Side-chain swaps in a nanobody against a MarR family regulator

The target is a MarR family transcriptional regulator from Bacillales.

Target sequence: MGAWGTGLYDDDTTCDVRDEFLEYFLAGHTAEEATKAILAEYEEEFSLDEDLEVLSLVYIGLAGIQIKKKCLLDHVRQTTIACIDKGADLELWEEAEKKDYQERKEILLQFKQKLIAYK

Starting nanobody, numbered sequentially along the chain: EVQLVESGGGLVQPGRSLTLSCAASGFTFEGAFVGWYRQAPGKQRELVAAIFRSFIRYADSVKGRFTISRDNAKNSIYLQMNSLRPEDTALYYCAAINIRTREKYWGQGTQVTVSS

A model of the two together, with the target as the first chain:
Amino acid sequence: MGAWGTGLYDDDTTCDVRDEFLEYFLAGHTAEEATKAILAEYEEEFSLDEDLEVLSLVYIGLAGIQIKKKCLLDHVRQTTIACIDKGADLELWEEAEKKDYQERKEILLQFKQKLIAYK
Amino acid sequence: EVQLVESGGGLVQPGRSLTLSCAASGFTFEGAFVGWYRQAPGKQRELVAAIFRSFIRYADSVKGRFTISRDNAKNSIYLQMNSLRPEDTALYYCAAINIRTREKYWGQGTQVTVSS
Repeated sequence: MGAWGTGLYDDDTTCDVRDEFLEYFLAGHTAEEATKAILAEYEEEFSLDEDLEVLSLVYIGLAGIQIKKKCLLDHVRQTTIACIDKGADLELWEEAEKKDYQERKEILLQFKQKLIAYK
Repeated sequence: EVQLVESGGGLVQPGRSLTLSCAASGFTFEGAFVGWYRQAPGKQRELVAAIFRSFIRYADSVKGRFTISRDNAKNSIYLQMNSLRPEDTALYYCAAINIRTREKYWGQGTQVTVSS
């Protein structure tokens, strides 16, 4: 398991994505520029068709920080919702304790509702 | 200085097994995209198997026969190659990629030859 808890930012990938987004953002780049750069880094090695779990974590990391900074991009929002609908990173949790799997699933569903309600 | 050192290659008969090892110094495998690539003469280098944190991927041609693993305490990755075939003959490289910086490191390769 690449995570130490069930929260959105209890994972190395989501934290790395959040921190990199903030570096671009605080350096004066737009949310779109930061997002494009970060996605380009991960999409060299991963694709949504074959690596849903990894790219779900990338999109969750982006969406979470963009909500906090009030700059959530529509394509990030829509893609993150689609990732959660496809199961997101839950396959990585299949060997975890039953309660942790269910807790992660609930956190993802709650995050989906937050994404739907954004505005 | 980053160094990746492969070992375990050799000449084996079809159907036999080999284990490749790759140890890193100056670079930590945990958290990076790490894996095994191979290149046969006259062909492009292709991914064989990779680990990124808890995520593992295999090329279709080796699925079910090869197993990648990582030992973080020894800062090493391994490739267990079972049921070897002549078409597995290639130079096998260990590689590590820092996703954030896009810095890529390659070992020098270890030769695997599967022949009667």

Every structure and every effect on binding described here comes from computation, not experiment.

1. The first round tries R102P in CDR3. The binder's Arg102 forms salt bridges with target Glu44 and Glu45 and hydrogen-bonds to the backbone of Glu41. In this variant, the predicted hold on the target is far weaker. No reliable pose emerges, plausibly because proline removes the charge and constrains the loop. The starting design remains the current lead.

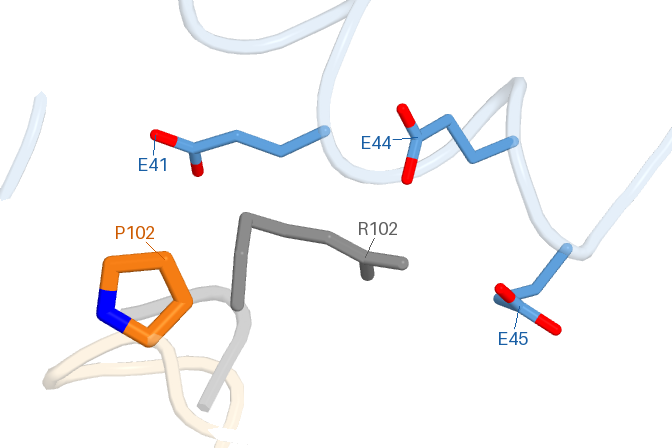
R102P overlaid on the earlier pose, with the old side chain gray, the new one orange, and target Glu41, Glu44 and Glu45 blue. These views use one predicted model apiece and draw its polar contacts as dashes; some don't hold up in repeat predictions, and the text doesn't count them.

2. I97S replaces a CDR3 isoleucine that only grazes target Glu45. Predicted binding rises, and this becomes the current lead. Ser97 hydrogen-bonds to Glu45, and the binder's Lys104 takes over the salt bridge to that glutamate from Arg102, which also loses its backbone bond to target Glu41. A small hydroxyl probably suits the carboxylate better than a hydrocarbon does.

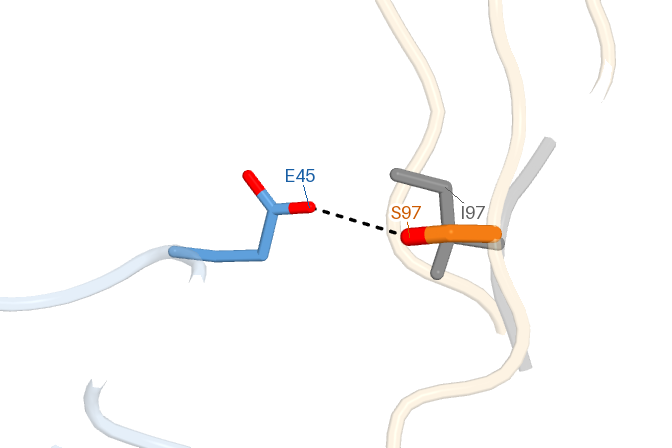
I97S beside target Glu45.

3. R102Y changes an arginine that now rests against target Glu41 and Glu44. The variant is computed to fall far short of the current lead and has no dependable pose. Even without a salt bridge, a flexible, positive side chain seems to matter beside these acids.

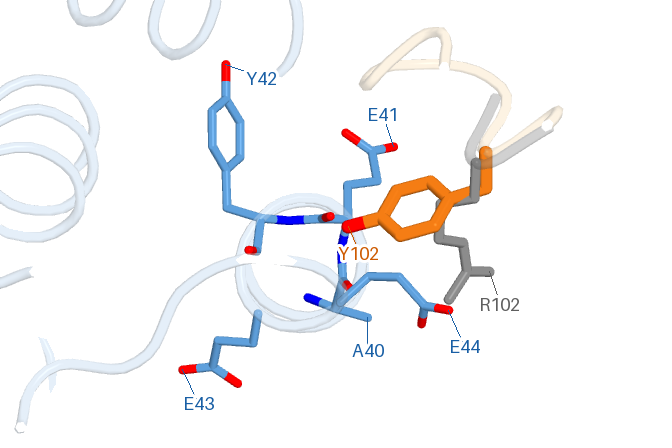
R102Y overlaid on the earlier pose, along target Ala40 to Glu44.

4. S54Q lengthens a CDR2 serine that just brushes target Gly2 and Leu92. With this swap, the current lead is expected to be outperformed, so Gln54 is carried forward. It sits against target Gly2 and hydrogen-bonds to Asp11, which suggests that the extra reach is what helps.

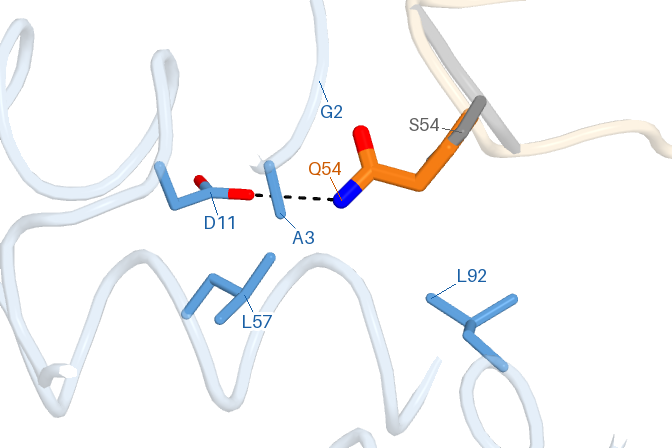
S54Q near target Gly2, Asp11 and Leu92.

5. F33R puts a charge in CDR1, where Phe33 lies against target Glu45 and Phe46. Modelling suggests that the swap greatly hinders recognition. The binder adopts a different pose, with Arg33 forming salt bridges to target Asp12 and Asp16. These apparently cannot make up for losing the original aromatic fit.

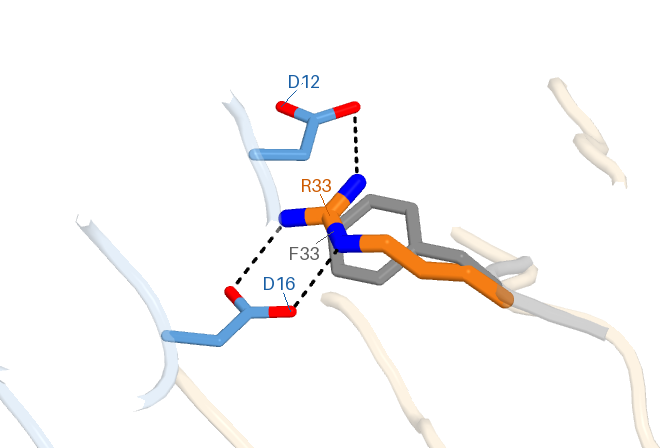
F33R with target Asp12 and Asp16, the old binder overlaid on the new pose.

6. E30P alters a CDR1 glutamate that touches target Met1. The calculations indicate that it disfavors complex formation, so Glu30 stays. Pro30 makes no lasting contact with the target, and either the lost packing or a stiffer loop could be responsible.

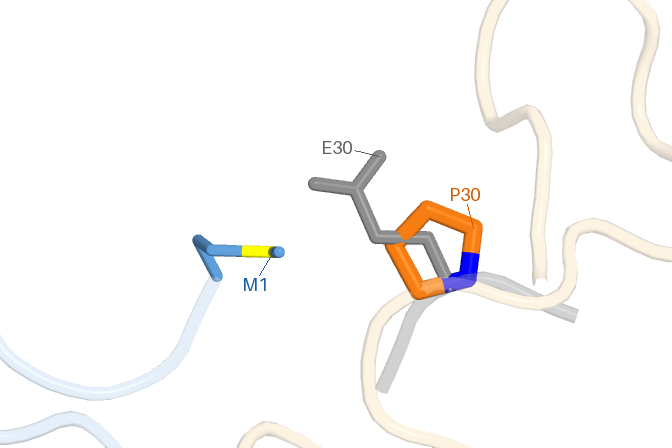
E30P beside target Met1.

7. F55Y adds a hydroxyl to a CDR2 ring that contacts target Glu53, Val54, Leu57 and Leu92. The modelled hold on the target is stronger, making this the current lead. Tyr55 trades target Leu57 for Phe46 and Asp51, and hydrogen-bonds to Asp51 and the backbone of Glu50. Nearby, the binder's Arg57 settles against target Asp51, while its Gln54 meets target Leu92 and gives up the bond to Asp11. The gain likely comes from adding polar anchors while keeping a ring on the hydrophobic patch.

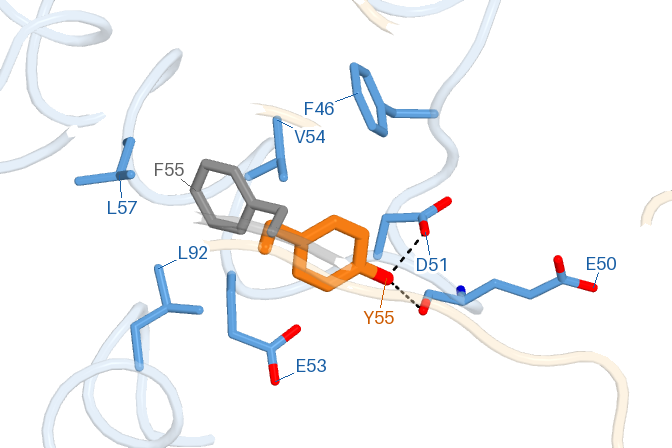
F55Y among target Phe46, Glu50, Asp51, Glu53, Val54, Leu57 and Leu92.

8. Q54S restores serine where the binder's Gln54 now leans on target Gly2 and Leu92. Predicted binding stays about level, and the current lead keeps Gln54. Ser54 only skims target Met1 and Leu92. Glutamine's earlier advantage may have depended on the bond to target Asp11, which is already gone in this background.

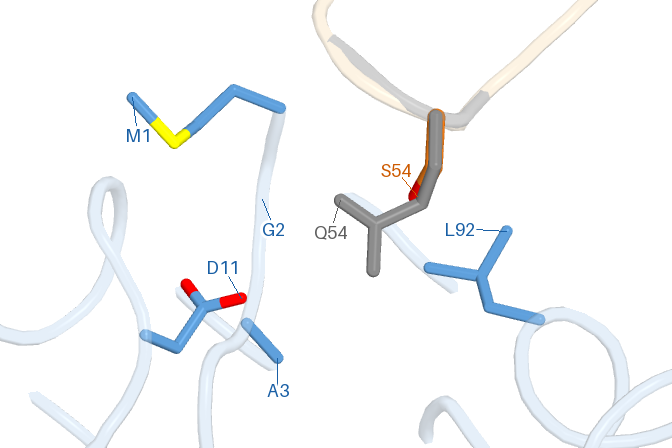
Q54S near target Met1, Gly2, Asp11 and Leu92.

9. R53G removes a CDR2 side chain that touches target Met1 and Asp12, hydrogen-bonds to Thr13 and forms a salt bridge with Asp16. In the prediction, this binder badly underperforms the current lead. Gly53 keeps no stable contact, and the binder's Arg57 and Arg102 lose packing too, although its Phe52 picks up target Tyr42. Arg53 looks like an anchor whose removal is felt across the interface.

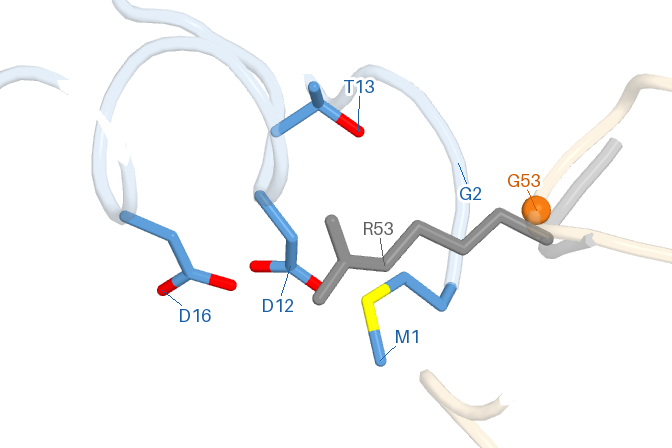
R53G with target Met1, Asp12, Thr13 and Asp16.

10. Y55N puts a small amide in place of the binder's ring, which lies on target Phe46, Val54 and Leu92 and bonds to Glu50 and Asp51. The current lead is expected to remain the better binder by far. The variant cannot be placed with confidence. Asparagine is probably too short to cover the patch or reach those polar partners.

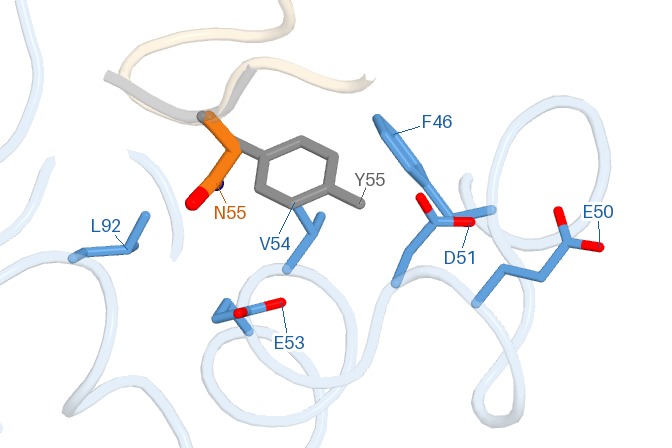
Y55N overlaid on the earlier pose, near target Phe46, Glu50, Asp51 and Val54.

11. F52T shrinks a CDR2 phenylalanine that presses against target Phe46 and Val54. The model suggests that recognition suffers severely, and it settles on no convincing pose. Threonine likely leaves a gap over these nonpolar residues.

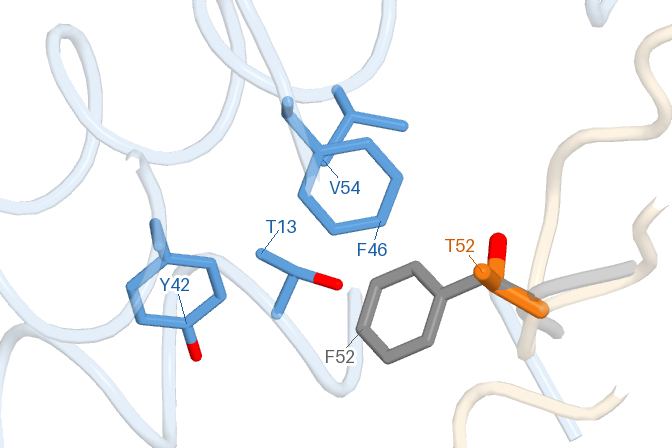
F52T overlaid on the earlier pose, with target Thr13, Tyr42, Phe46 and Val54.

12. F52N tries an amide at the same binder position, facing target Phe46 and Val54. By calculation, complex formation is strongly disfavored, and the pose is again uncertain. Taken with the threonine result, this points to a need for hydrophobic bulk.

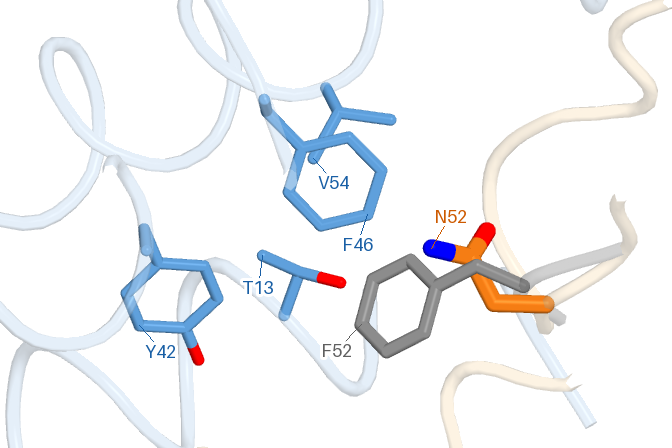
F52N overlaid on the earlier pose, with target Thr13, Tyr42, Phe46 and Val54.

13. F33M exchanges the binder's ring on target Glu45 and Phe46 for a flexible, nonpolar chain. The predicted grip on the target is much weaker. Met33 keeps the contact with Phe46 but not Glu45, while the binder's Gln54 regains its bond to target Asp11. Hydrophobicity alone seems insufficient, so the ring's broad, flat shape may matter.

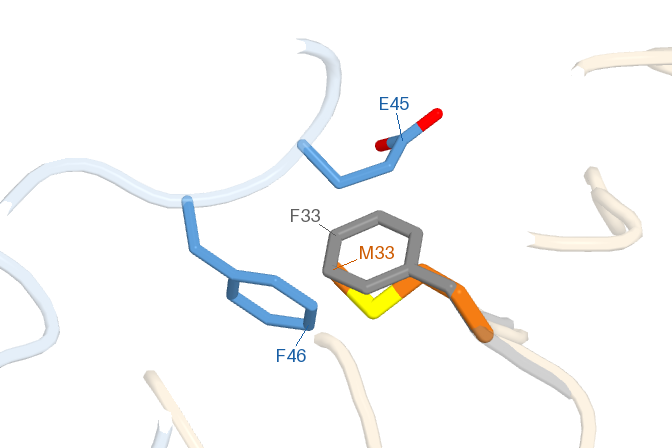
F33M beside target Glu45 and Phe46.

14. F33D places an acid where the binder's Phe33 meets target Glu45 and Phe46. Computed binding drops steeply, with no trustworthy pose. Aspartate presumably forfeits the ring's packing and may also repel Glu45.

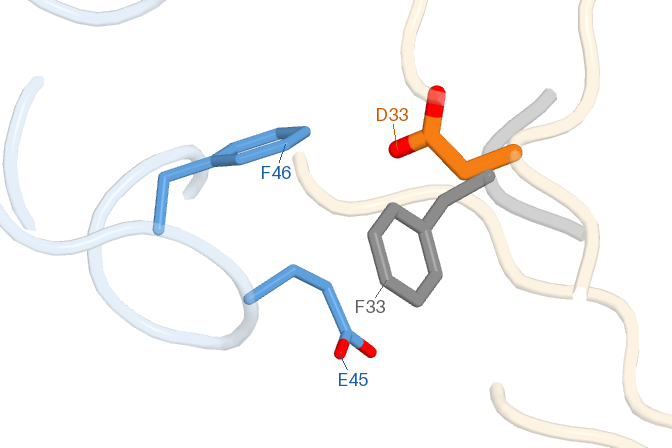
F33D overlaid on the earlier pose, beside target Glu45 and Phe46.

15. R53N shortens and neutralizes the binder's link to target Met1, Asp12, Thr13 and Asp16. The variant is predicted to trail the current lead by a wide margin. Asn53 still hydrogen-bonds to Thr13, but the packing and salt bridge disappear, as does the bond from the binder's Arg57 to the backbone of target Glu45. Arginine's length and charge appear to be what is missing.

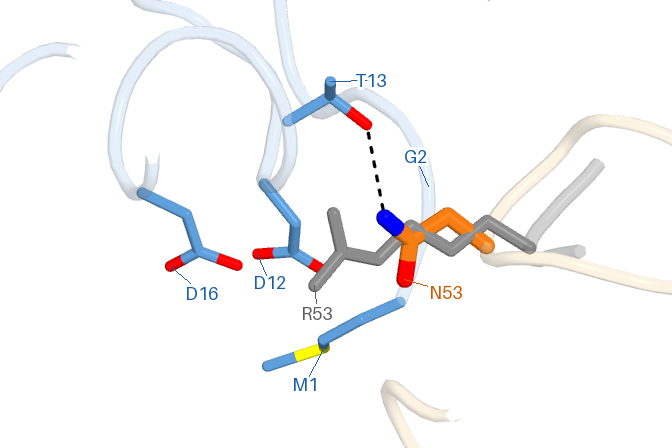
R53N with target Met1, Asp12, Thr13 and Asp16.

16. F33G strips away the binder side chain that covers target Glu45 and Phe46. The current lead is predicted to bind far better than this variant, for which no clear pose is found. Glycine likely leaves a hollow, consistent with the other swaps here.

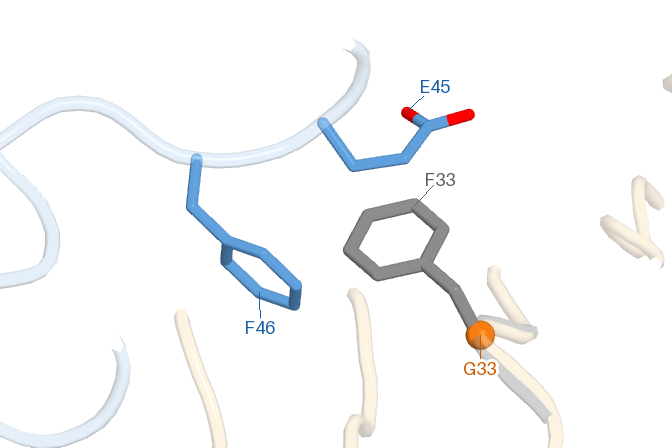
F33G overlaid on the earlier pose, beside target Glu45 and Phe46.

17. F33R returns, now alongside the binder's Tyr55, again replacing the ring on target Glu45 and Phe46. The model suggests that recognition is greatly impaired. Unlike in round 5, no credible alternative pose appears. A charge complementary to Glu45 seems no substitute for the ring.

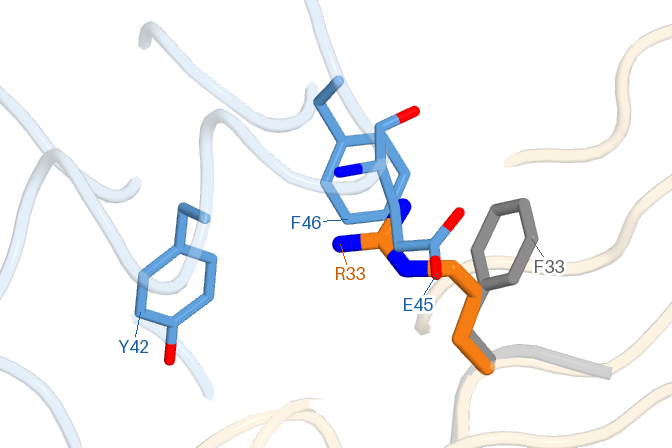
F33R overlaid on the earlier pose, near target Tyr42, Glu45 and Phe46.

18. R57Y replaces a CDR2 arginine that hydrogen-bonds to the backbone of target Glu45 and forms a salt bridge with Asp51. The calculations weigh heavily against complex formation and leave the pose unresolved. Tyrosine cannot supply the charge and is probably too rigid to span these partners.

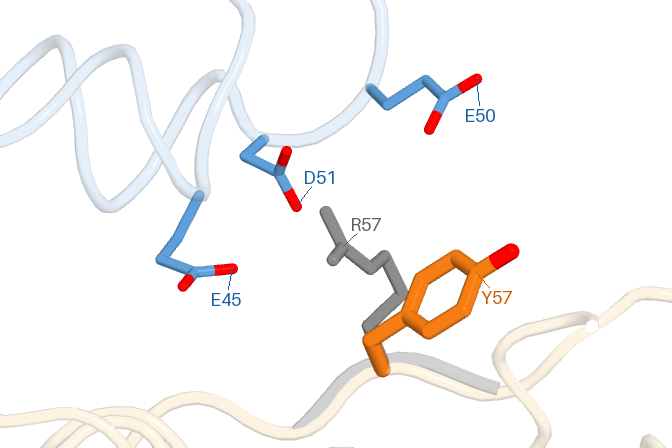
R57Y overlaid on the earlier pose, near target Glu45, Glu50 and Asp51.

19. Y55W enlarges the binder's ring that contacts target Phe46, Glu53, Val54 and Leu92 and bonds to Glu50 and Asp51. The computed hold on the target is far weaker. Trp55 touches target Phe46, Asp51 and Val54, but loses Glu53, Leu92 and the hydrogen bonds. The site seems to reward tyrosine's size and hydroxyl more than aromatic area.

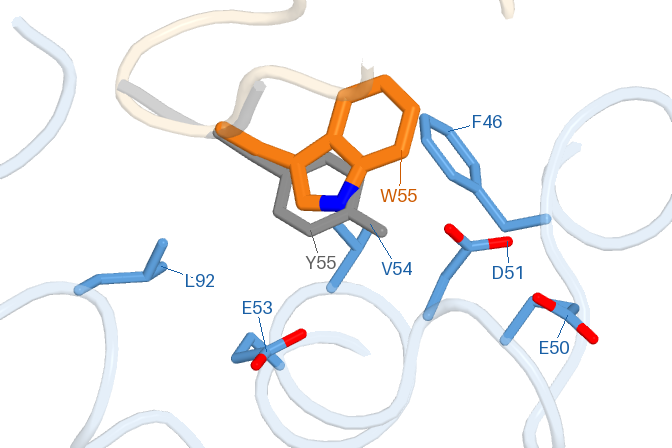
Y55W among target Phe46, Glu50, Asp51, Glu53, Val54 and Leu92.

The best design of the series carries I97S, S54Q and F55Y. It has a confidently modelled interface and is predicted to bind far better than the starting nanobody.

Final sequence: EVQLVESGGGLVQPGRSLTLSCAASGFTFEGAFVGWYRQAPGKQRELVAAIFRQYIRYADSVKGRFTISRDNAKNSIYLQMNSLRPEDTALYYCAASNIRTREKYWGQGTQVTVSS

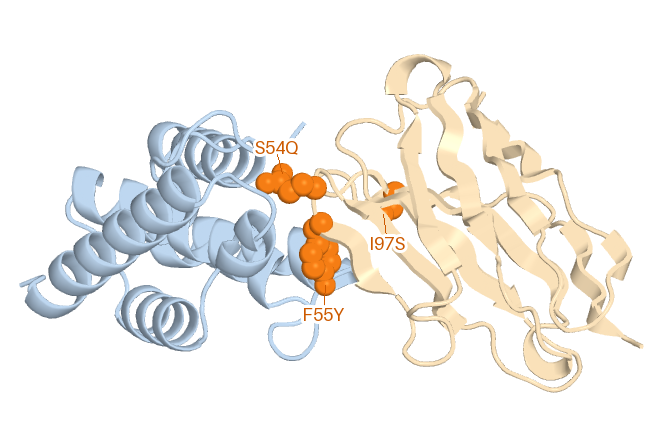
The whole final complex, with the target pale blue, the binder pale orange and the side chains that differ from the start as orange spheres.

For this target, the predictions favor an aromatic center surrounded by positive charges and hydrogen-bond donors. The binder's Phe33, Phe52 and Tyr55 gather around target Phe46, with the latter two also covering Val54. Phenylalanine beats everything tried at binder positions 33 and 52, though no other aromatic is tested there. Position 55 does best with tyrosine, which also bonds to target Glu50 and Asp51.

Around that center, the predictions favor arginine at binder position 53 for target Thr13 and Asp16, at 57 for Asp51 and the Glu45 backbone, and at 102 beside Glu41 and Glu44. Serine is preferred to isoleucine at binder position 97, where it joins Lys104 in engaging target Glu45. Position 54 accepts glutamine or serine once Tyr55 is present. The binder's Ile99 rests on target Glu41 and Tyr42, and its Arg100 pairs with target Glu20 and Glu23, but no round tests their importance.

The swaps to avoid, by these predictions, are those that remove the central rings, enlarge Tyr55 to tryptophan, neutralize Arg53, Arg57 or Arg102, or put proline at binder position 30.